# Shaping a minibinder for endoribonuclease YbeY

The target is YbeY from Alphaproteobacteria, an endoribonuclease whose family helps ribosomal RNA mature.

Target sequence: MVGSNIVINFDIVNKDWGKLEAYGLAYEAIKNTLDTCKKVDSEITIRLTDDKEMRALNKKWRKKNSLTNVLAFPNNTKLDSHEQSKYIGDIILCYNVVKQEAKQRNISFSDHMVHLIVHGILHLCGYDHIRKSDEENMMKYEKLLLNEVGIKDPYICYN

Starting 88-residue minibinder: MSEDLKWYIIELNLIIQFAIADAKNKKQRKKLKKLYEEFKEAGDDEKKLKKIAKKLVKLMKKFGLKPLFRFYNEKGKKAQNEILKDLN

Modelled complex:
Amino acid sequence: MVGSNIVINFDIVNKDWGKLEAYGLAYEAIKNTLDTCKKVDSEITIRLTDDKEMRALNKKWRKKNSLTNVLAFPNNTKLDSHEQSKYIGDIILCYNVVKQEAKQRNISFSDHMVHLIVHGILHLCGYDHIRKSDEENMMKYEKLLLNEVGIKDPYICYN
Amino acid sequence: MSEDLKWYIIELNLIIQFAIADAKNKKQRKKLKKLYEEFKEAGDDEKKLKKIAKKLVKLMKKFGLKPLFRFYNEKGKKAQNEILKDLN
């Protein structure tokens, strides 16, 4: 981990996200995912929002992300005053969507939240540097990264 | 319940969990997890929460822990600064 300087911005829009035990897992998973993507000296924002903002953002920006449960906005602009930091983008999650999908999948809110964040980061990293990956490769990285923080394979229950 | 207290609780929850994730060994992690259980038991008792925040800062100083995150929400930022004001 030499030379790794990762900045993670949590932007909690409303109190529904509140008092979650998932933040520590999310923080650890974000660091592991960015490290796996070779994004040293990177900065990312995790915006935790509500239905109203998600609907507005999805309507305005939906061309940039095919996922409805998470929005990922890559940033190719160098606006960092330190010149060594690289802002990679924003991951946007909607509380009620995460809650509904976790219930539908019969998994904890925390596990689903972390999975969506990891998925969004991999998408941002693939948008920049991981172009040869297909759906199976992305799922493989997701399984590995989630396992590192003790989260079961999100794709195993299909049989 | 005051709005400031609600954001204080949110931020204290975040900071303790990030400290646990950054703990350098199992002994440090165990002590921070015990503090997190006290936090959960404190509910919205402001006096207990402020005692927990002071214990947290002492442990973070002792363990050399500084969480690497920022918070853009103004009320969240205010609460974070209050909790961490004595951390160097």

The site lies near the target's N-terminus, where a strand (V7 to I12) leads through a connecting segment into a helix bearing Y23, Y27 and K31. All structures and changes in binding here come from prediction, not experiment. Each design is made from and compared with the template, the best design so far.

## The binder's helices and loops

Problem: The starting template has no reliable placement on the target, so its contacts are unknown. What does Y36N, in the binder's second helix, do?

Solution: Predicted affinity is lower. This design cannot be placed reliably either, so contacts offer no explanation.

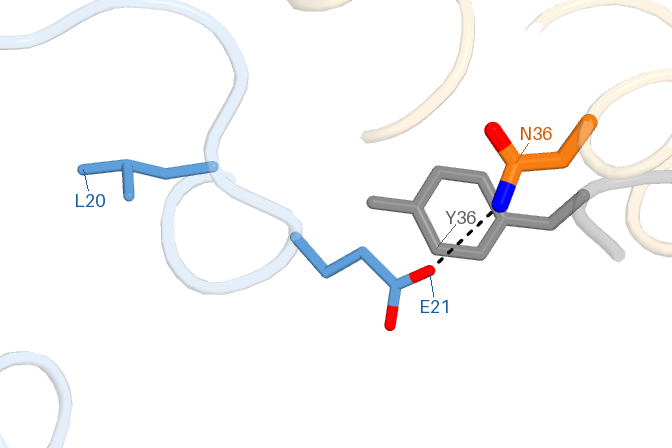
Y36N near target L20 and E21, with the old side chain gray, the new one orange and target residues blue. These views use one predicted model apiece and draw its polar contacts as dashes; the text counts only contacts that most of the models share.

Problem: W7L in the first helix comes with N73Y in a loop, and neither old residue has known partners. How does the pair fare?

Solution: It makes a poorer predicted binder. The binding mode stays uncertain, and neither mutation can be singled out.

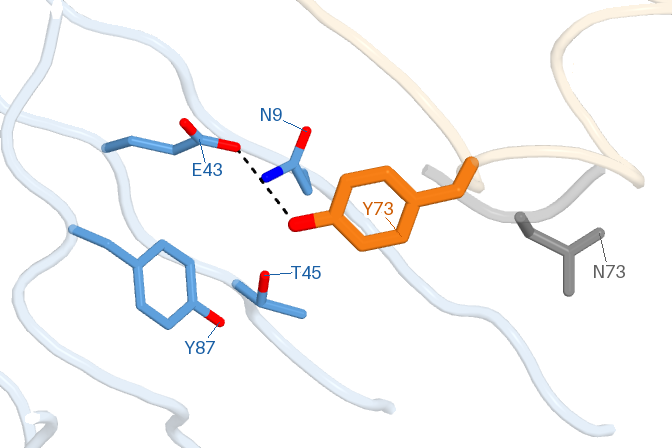
N73Y with target N9, E43, T45 and Y87, the old binder superimposed on the new pose.

Problem: I9L and N13F change two first-helix residues whose contacts are likewise undefined. What follows?

Solution: Predicted affinity is lower, again with no trustworthy structure to say why.

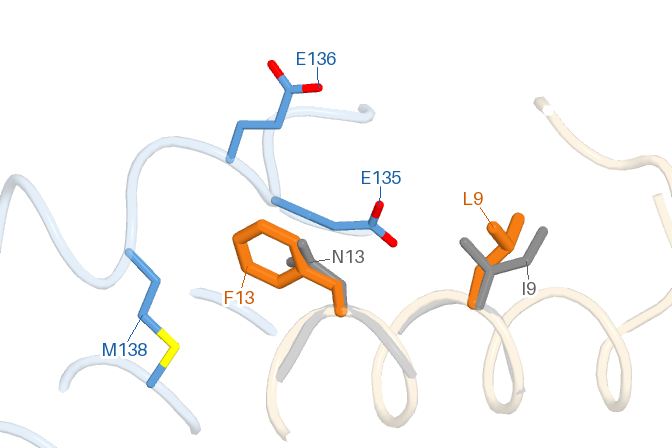
N13F and I9L with target E135, E136 and M138, the old binder overlaid on the new pose.

Problem: A21V enlarges a first-helix residue, while Y72I replaces a loop aromatic with a branched chain. With no known contacts for either, what would you expect?

Solution: Predicted affinity is far higher, and this design becomes the template. In a now well-defined complex, binder V21 rests against G24, Y27 and E28 of the target helix. Binder I72 touches target N9 and D11 and forms a backbone hydrogen bond with F10. Valine plausibly fills the space over the glycine, while isoleucine favors the extended backbone needed for strand pairing. Either or both may drive the gain.

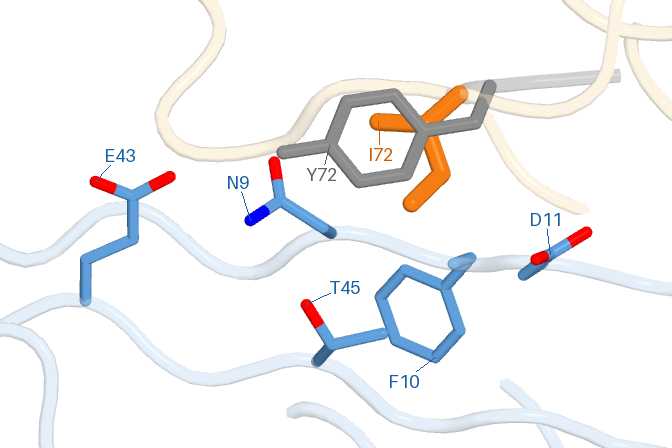
Y72I beside target N9, F10, D11, E43 and T45.

## Across the target's helix and strand

Problem: D22, in the binder's first helix, lies against target Y27, hydrogen-bonds to it and forms a salt bridge with K31. What happens with D22F?

Solution: The design is a far poorer predicted binder. Its placement becomes uncertain, probably because phenylalanine can supply neither polar interaction.

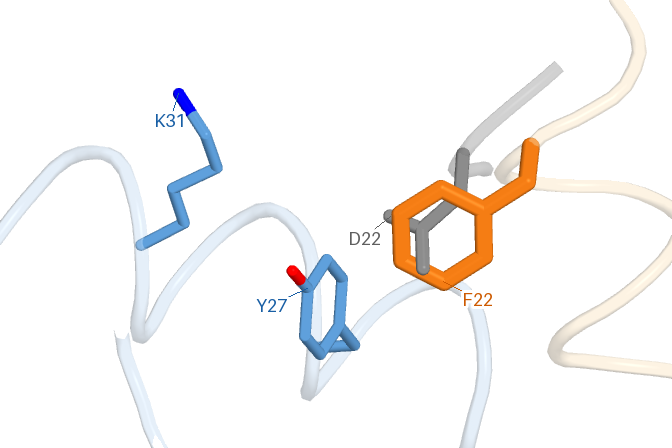
D22F with target Y27 and K31.

Problem: One turn away, binder F18 nestles among target F10, Y23 and Y27. What does the added hydroxyl of F18Y do?

Solution: Predicted affinity is lower. Y18 keeps target F10 and Y27 but loses Y23. Binder K40 gains contact with target E21, while binder L14, L68 and F69 lose their links to target I12, I8 and F10, respectively. This aromatic patch seems to suit a plain phenyl ring, perhaps because a hydroxyl is costly to bury.

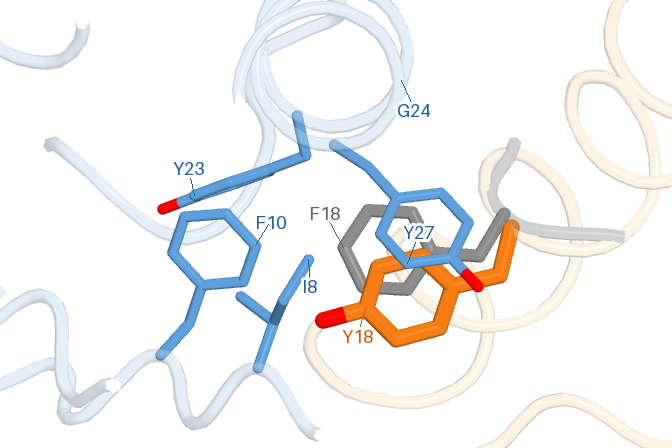
F18Y among target I8, F10, Y23, G24 and Y27.

Problem: F18W enlarges the ring on that patch, and R70Y alters the binder's strand. R70 touches target V7, pairs its backbone with I8 and F10, hydrogen-bonds to N9 and forms a salt bridge with E43. Where does this design rank?

Solution: Its predicted affinity is far lower. No dependable complex emerges. Crowding by tryptophan and loss of the arginine's charge are both possible causes.

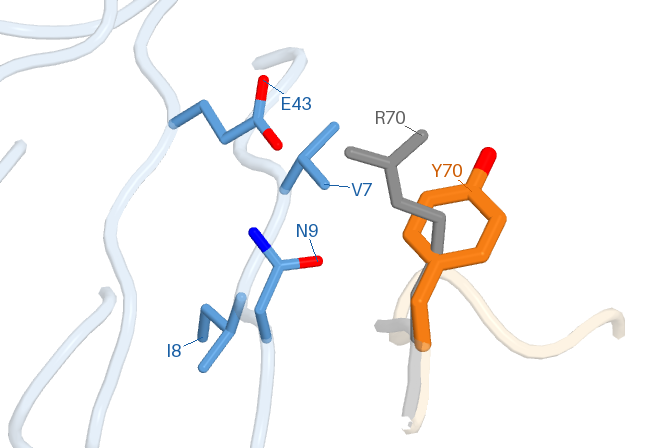
R70Y with target V7, I8, N9 and E43.

Problem: Suppose those two residues, facing the same aromatic patch and strand, shrink instead. What do F18I and R70D give?

Solution: They give a much poorer predicted binder. I18 retains only target Y27, and D70 merely grazes target I8 and N9. Binder L14, F69 and I72 also lose packing contacts. Isoleucine may underfill the patch, and aspartate may be repelled by target E43, but the effects cannot be separated.

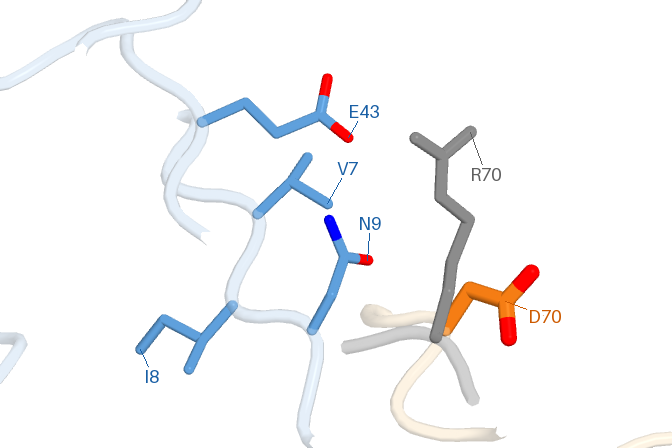
R70D with target V7, I8, N9 and E43.

Problem: In the first helix, binder W7 leans on target I12 and K15, and binder V21 on target G24, Y27 and E28. What comes of W7E with V21G?

Solution: Predicted affinity is much lower. The binder has no settled position. Both mutations remove nonpolar surface, and glycine may also loosen the helix.

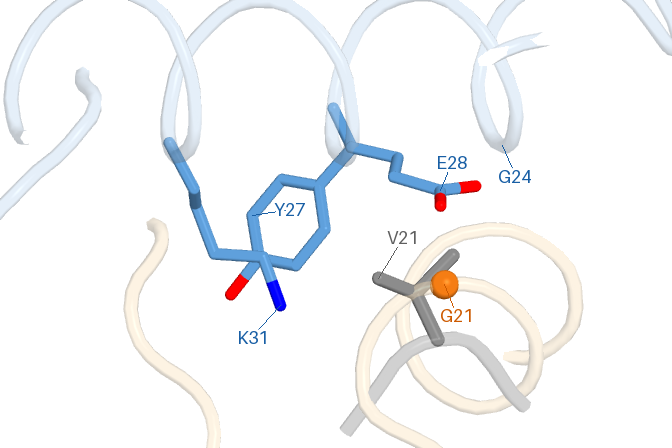
V21G facing target G24, Y27, E28 and K31.

Problem: L14F and Q17Y put rings into the first helix. L14 touches target F10, I12 and Y23. Q17 contacts target E21 and G24 and hydrogen-bonds to the backbone of L20, Y23 and G24. How does the design compare?

Solution: It is a far poorer predicted binder. Its contacts cannot be assigned, though added bulk and the loss of glutamine's amide could each contribute.

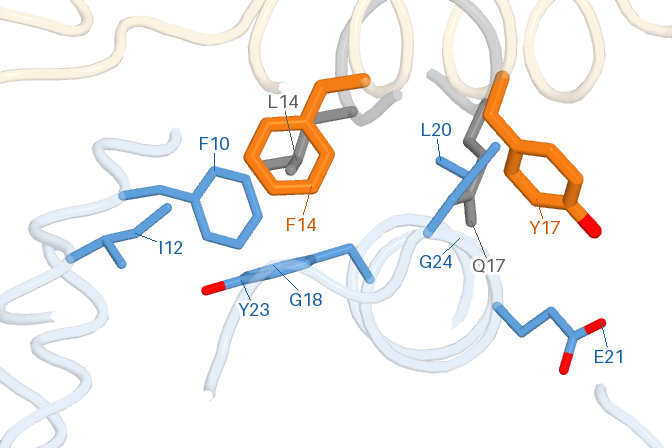
Q17Y and L14F with target F10, I12, G18, L20, E21, Y23 and G24.

Problem: What if Q17W alone replaces that glutamine, bonded to the backbone at the start of the target helix?

Solution: Predicted affinity is again far lower. The complex is ill-defined, but this time a single mutation is responsible. A slim amide can both donate and accept hydrogen bonds, an arrangement that bulky rings probably cannot reproduce here.

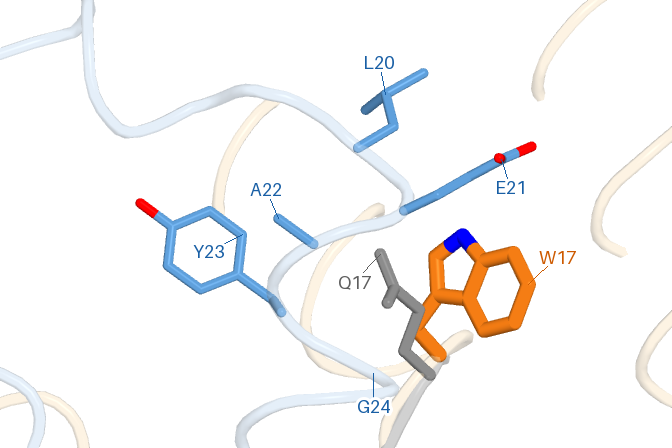
Q17W beside target L20, E21, A22, Y23 and G24.

Problem: Binder F18 covers the target's aromatic patch, and binder V21 sits over target G24, Y27 and E28. What is the effect of F18E with V21Y?

Solution: The result is a much poorer predicted binder. It lacks a reliable placement. A charge among aromatic rings is likely unfavorable, and tyrosine may be too large for valine's space.

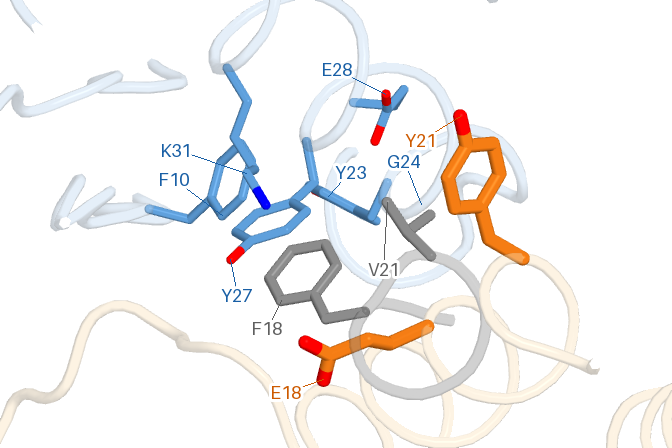
V21Y and F18E with target F10, Y23, G24, Y27, E28 and K31.

## The binder's strand

Problem: F71, in the binder's strand, presses against target F10. What does F71V do?

Solution: Predicted affinity is higher, and V71 joins the template. It only brushes target F10. Binder F69 loses its packing with target F10 and Y27, and binder Q17 its bond to target Y23. These losses do not explain the gain, though valine's preference for strands might.

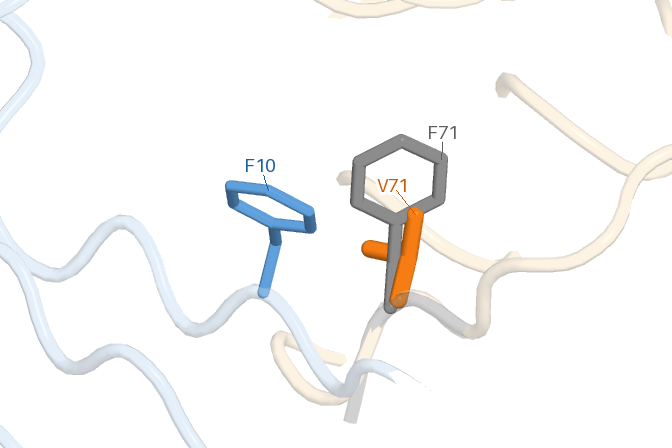
F71V next to target F10.

Problem: On the same strand, F69 now just skims target I8, F10 and Y27. How does F69Y fare?

Solution: It is a better predicted binder and becomes the template. Y69 settles against target F10. Binder R70 and I72 gain packing with target N9 and F10, respectively, and binder N73 hydrogen-bonds to the backbone of target I12. The strands seem to fit more closely, although no partner for the new hydroxyl is evident.

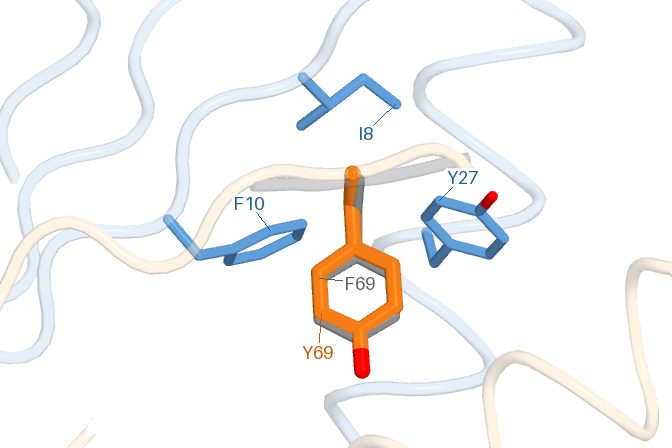
F69Y with target I8, F10 and Y27.

## The ends of the binder's first helix

Problem: Binder K6 lies against target K15, while binder E11 has no consistent target contact. What follows from K6E with E11V?

Solution: Predicted affinity is higher, and both mutations enter the template. E6 keeps the contact with target K15 and adds a salt bridge, while V11 still has no steady partner. Binder Q17 and L68 regain their hydrogen bonds and Y69 reaches target Y27, though binder Y36 and R70 lose some packing. Replacing like charges with opposite ones is a plausible cause, but V11 may contribute indirectly.

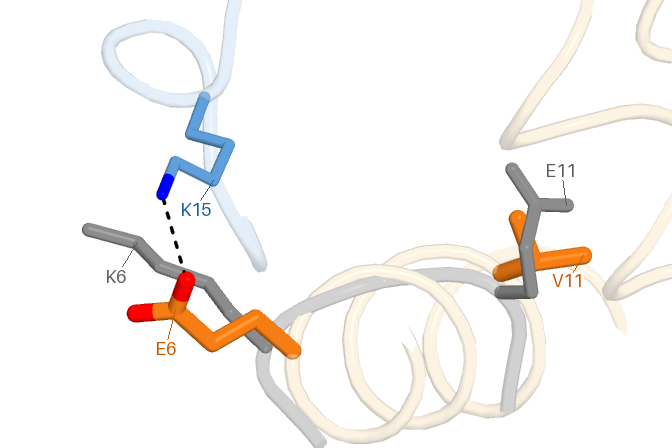
K6E and E11V with target K15.

Problem: Binder D22 still hydrogen-bonds to target Y27 and pairs with K31. What happens with D22Y, which offers a ring and a hydroxyl?

Solution: Predicted affinity is far lower. Y22 touches target Y27 but makes neither the hydrogen bond nor the salt bridge. Packing shifts elsewhere, and binder L68 loses its backbone bond to target I8. As with D22F, a ring appears unable to replace the carboxylate.

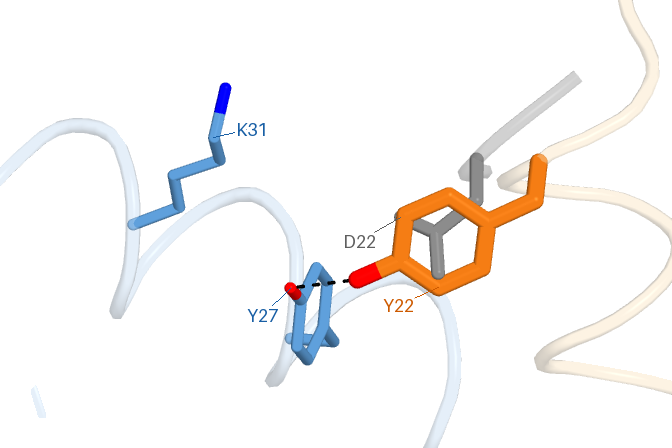
D22Y with target Y27 and K31.

## The whole interface

The best design carries K6E, E11V, A21V, F69Y, F71V and Y72I. Its predicted affinity is far higher than that of the start, and its interface is modelled with confidence.

Final sequence: MSEDLEWYIIVLNLIIQFAIVDAKNKKQRKKLKKLYEEFKEAGDDEKKLKKIAKKLVKLMKKFGLKPLYRVINEKGKKAQNEILKDLN

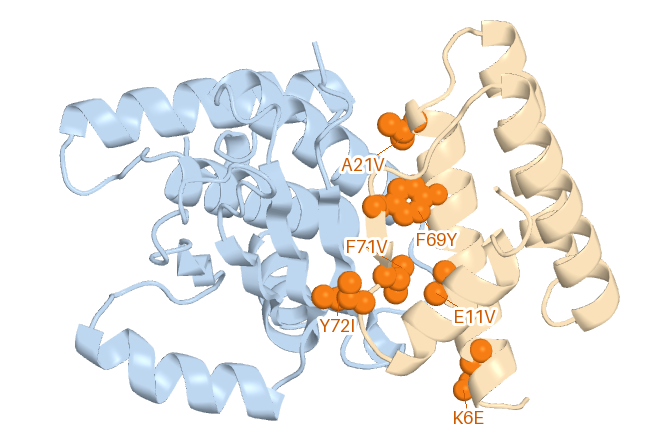
The final complex, with the target pale blue, the binder pale orange and side chains that differ from the start as orange spheres.

The predictions favor a binder that lays a helix across the site and pairs a strand with the target's strand. In the helix, they favor an amide at 17 for the target backbone, phenylalanine at 18 for the aromatic patch and an acid at 22 for target Y27 and K31. A compact nonpolar residue at 21, an acid at 6, tryptophan at 7 and leucine at 14 also fit, though their support comes from paired mutations.

Along the strand, binder positions 68, 70 and 72 supply backbone hydrogen bonds. Tyrosine at 69 and valine at 71 are each preferred to phenylalanine. Arginine at 70, reaching target E43, and isoleucine at 72 are supported only by paired changes and their contacts.

Above all, the predictions argue against trading the polar side chains at 17 and 22 for aromatic rings, and against altering the phenyl ring at 18.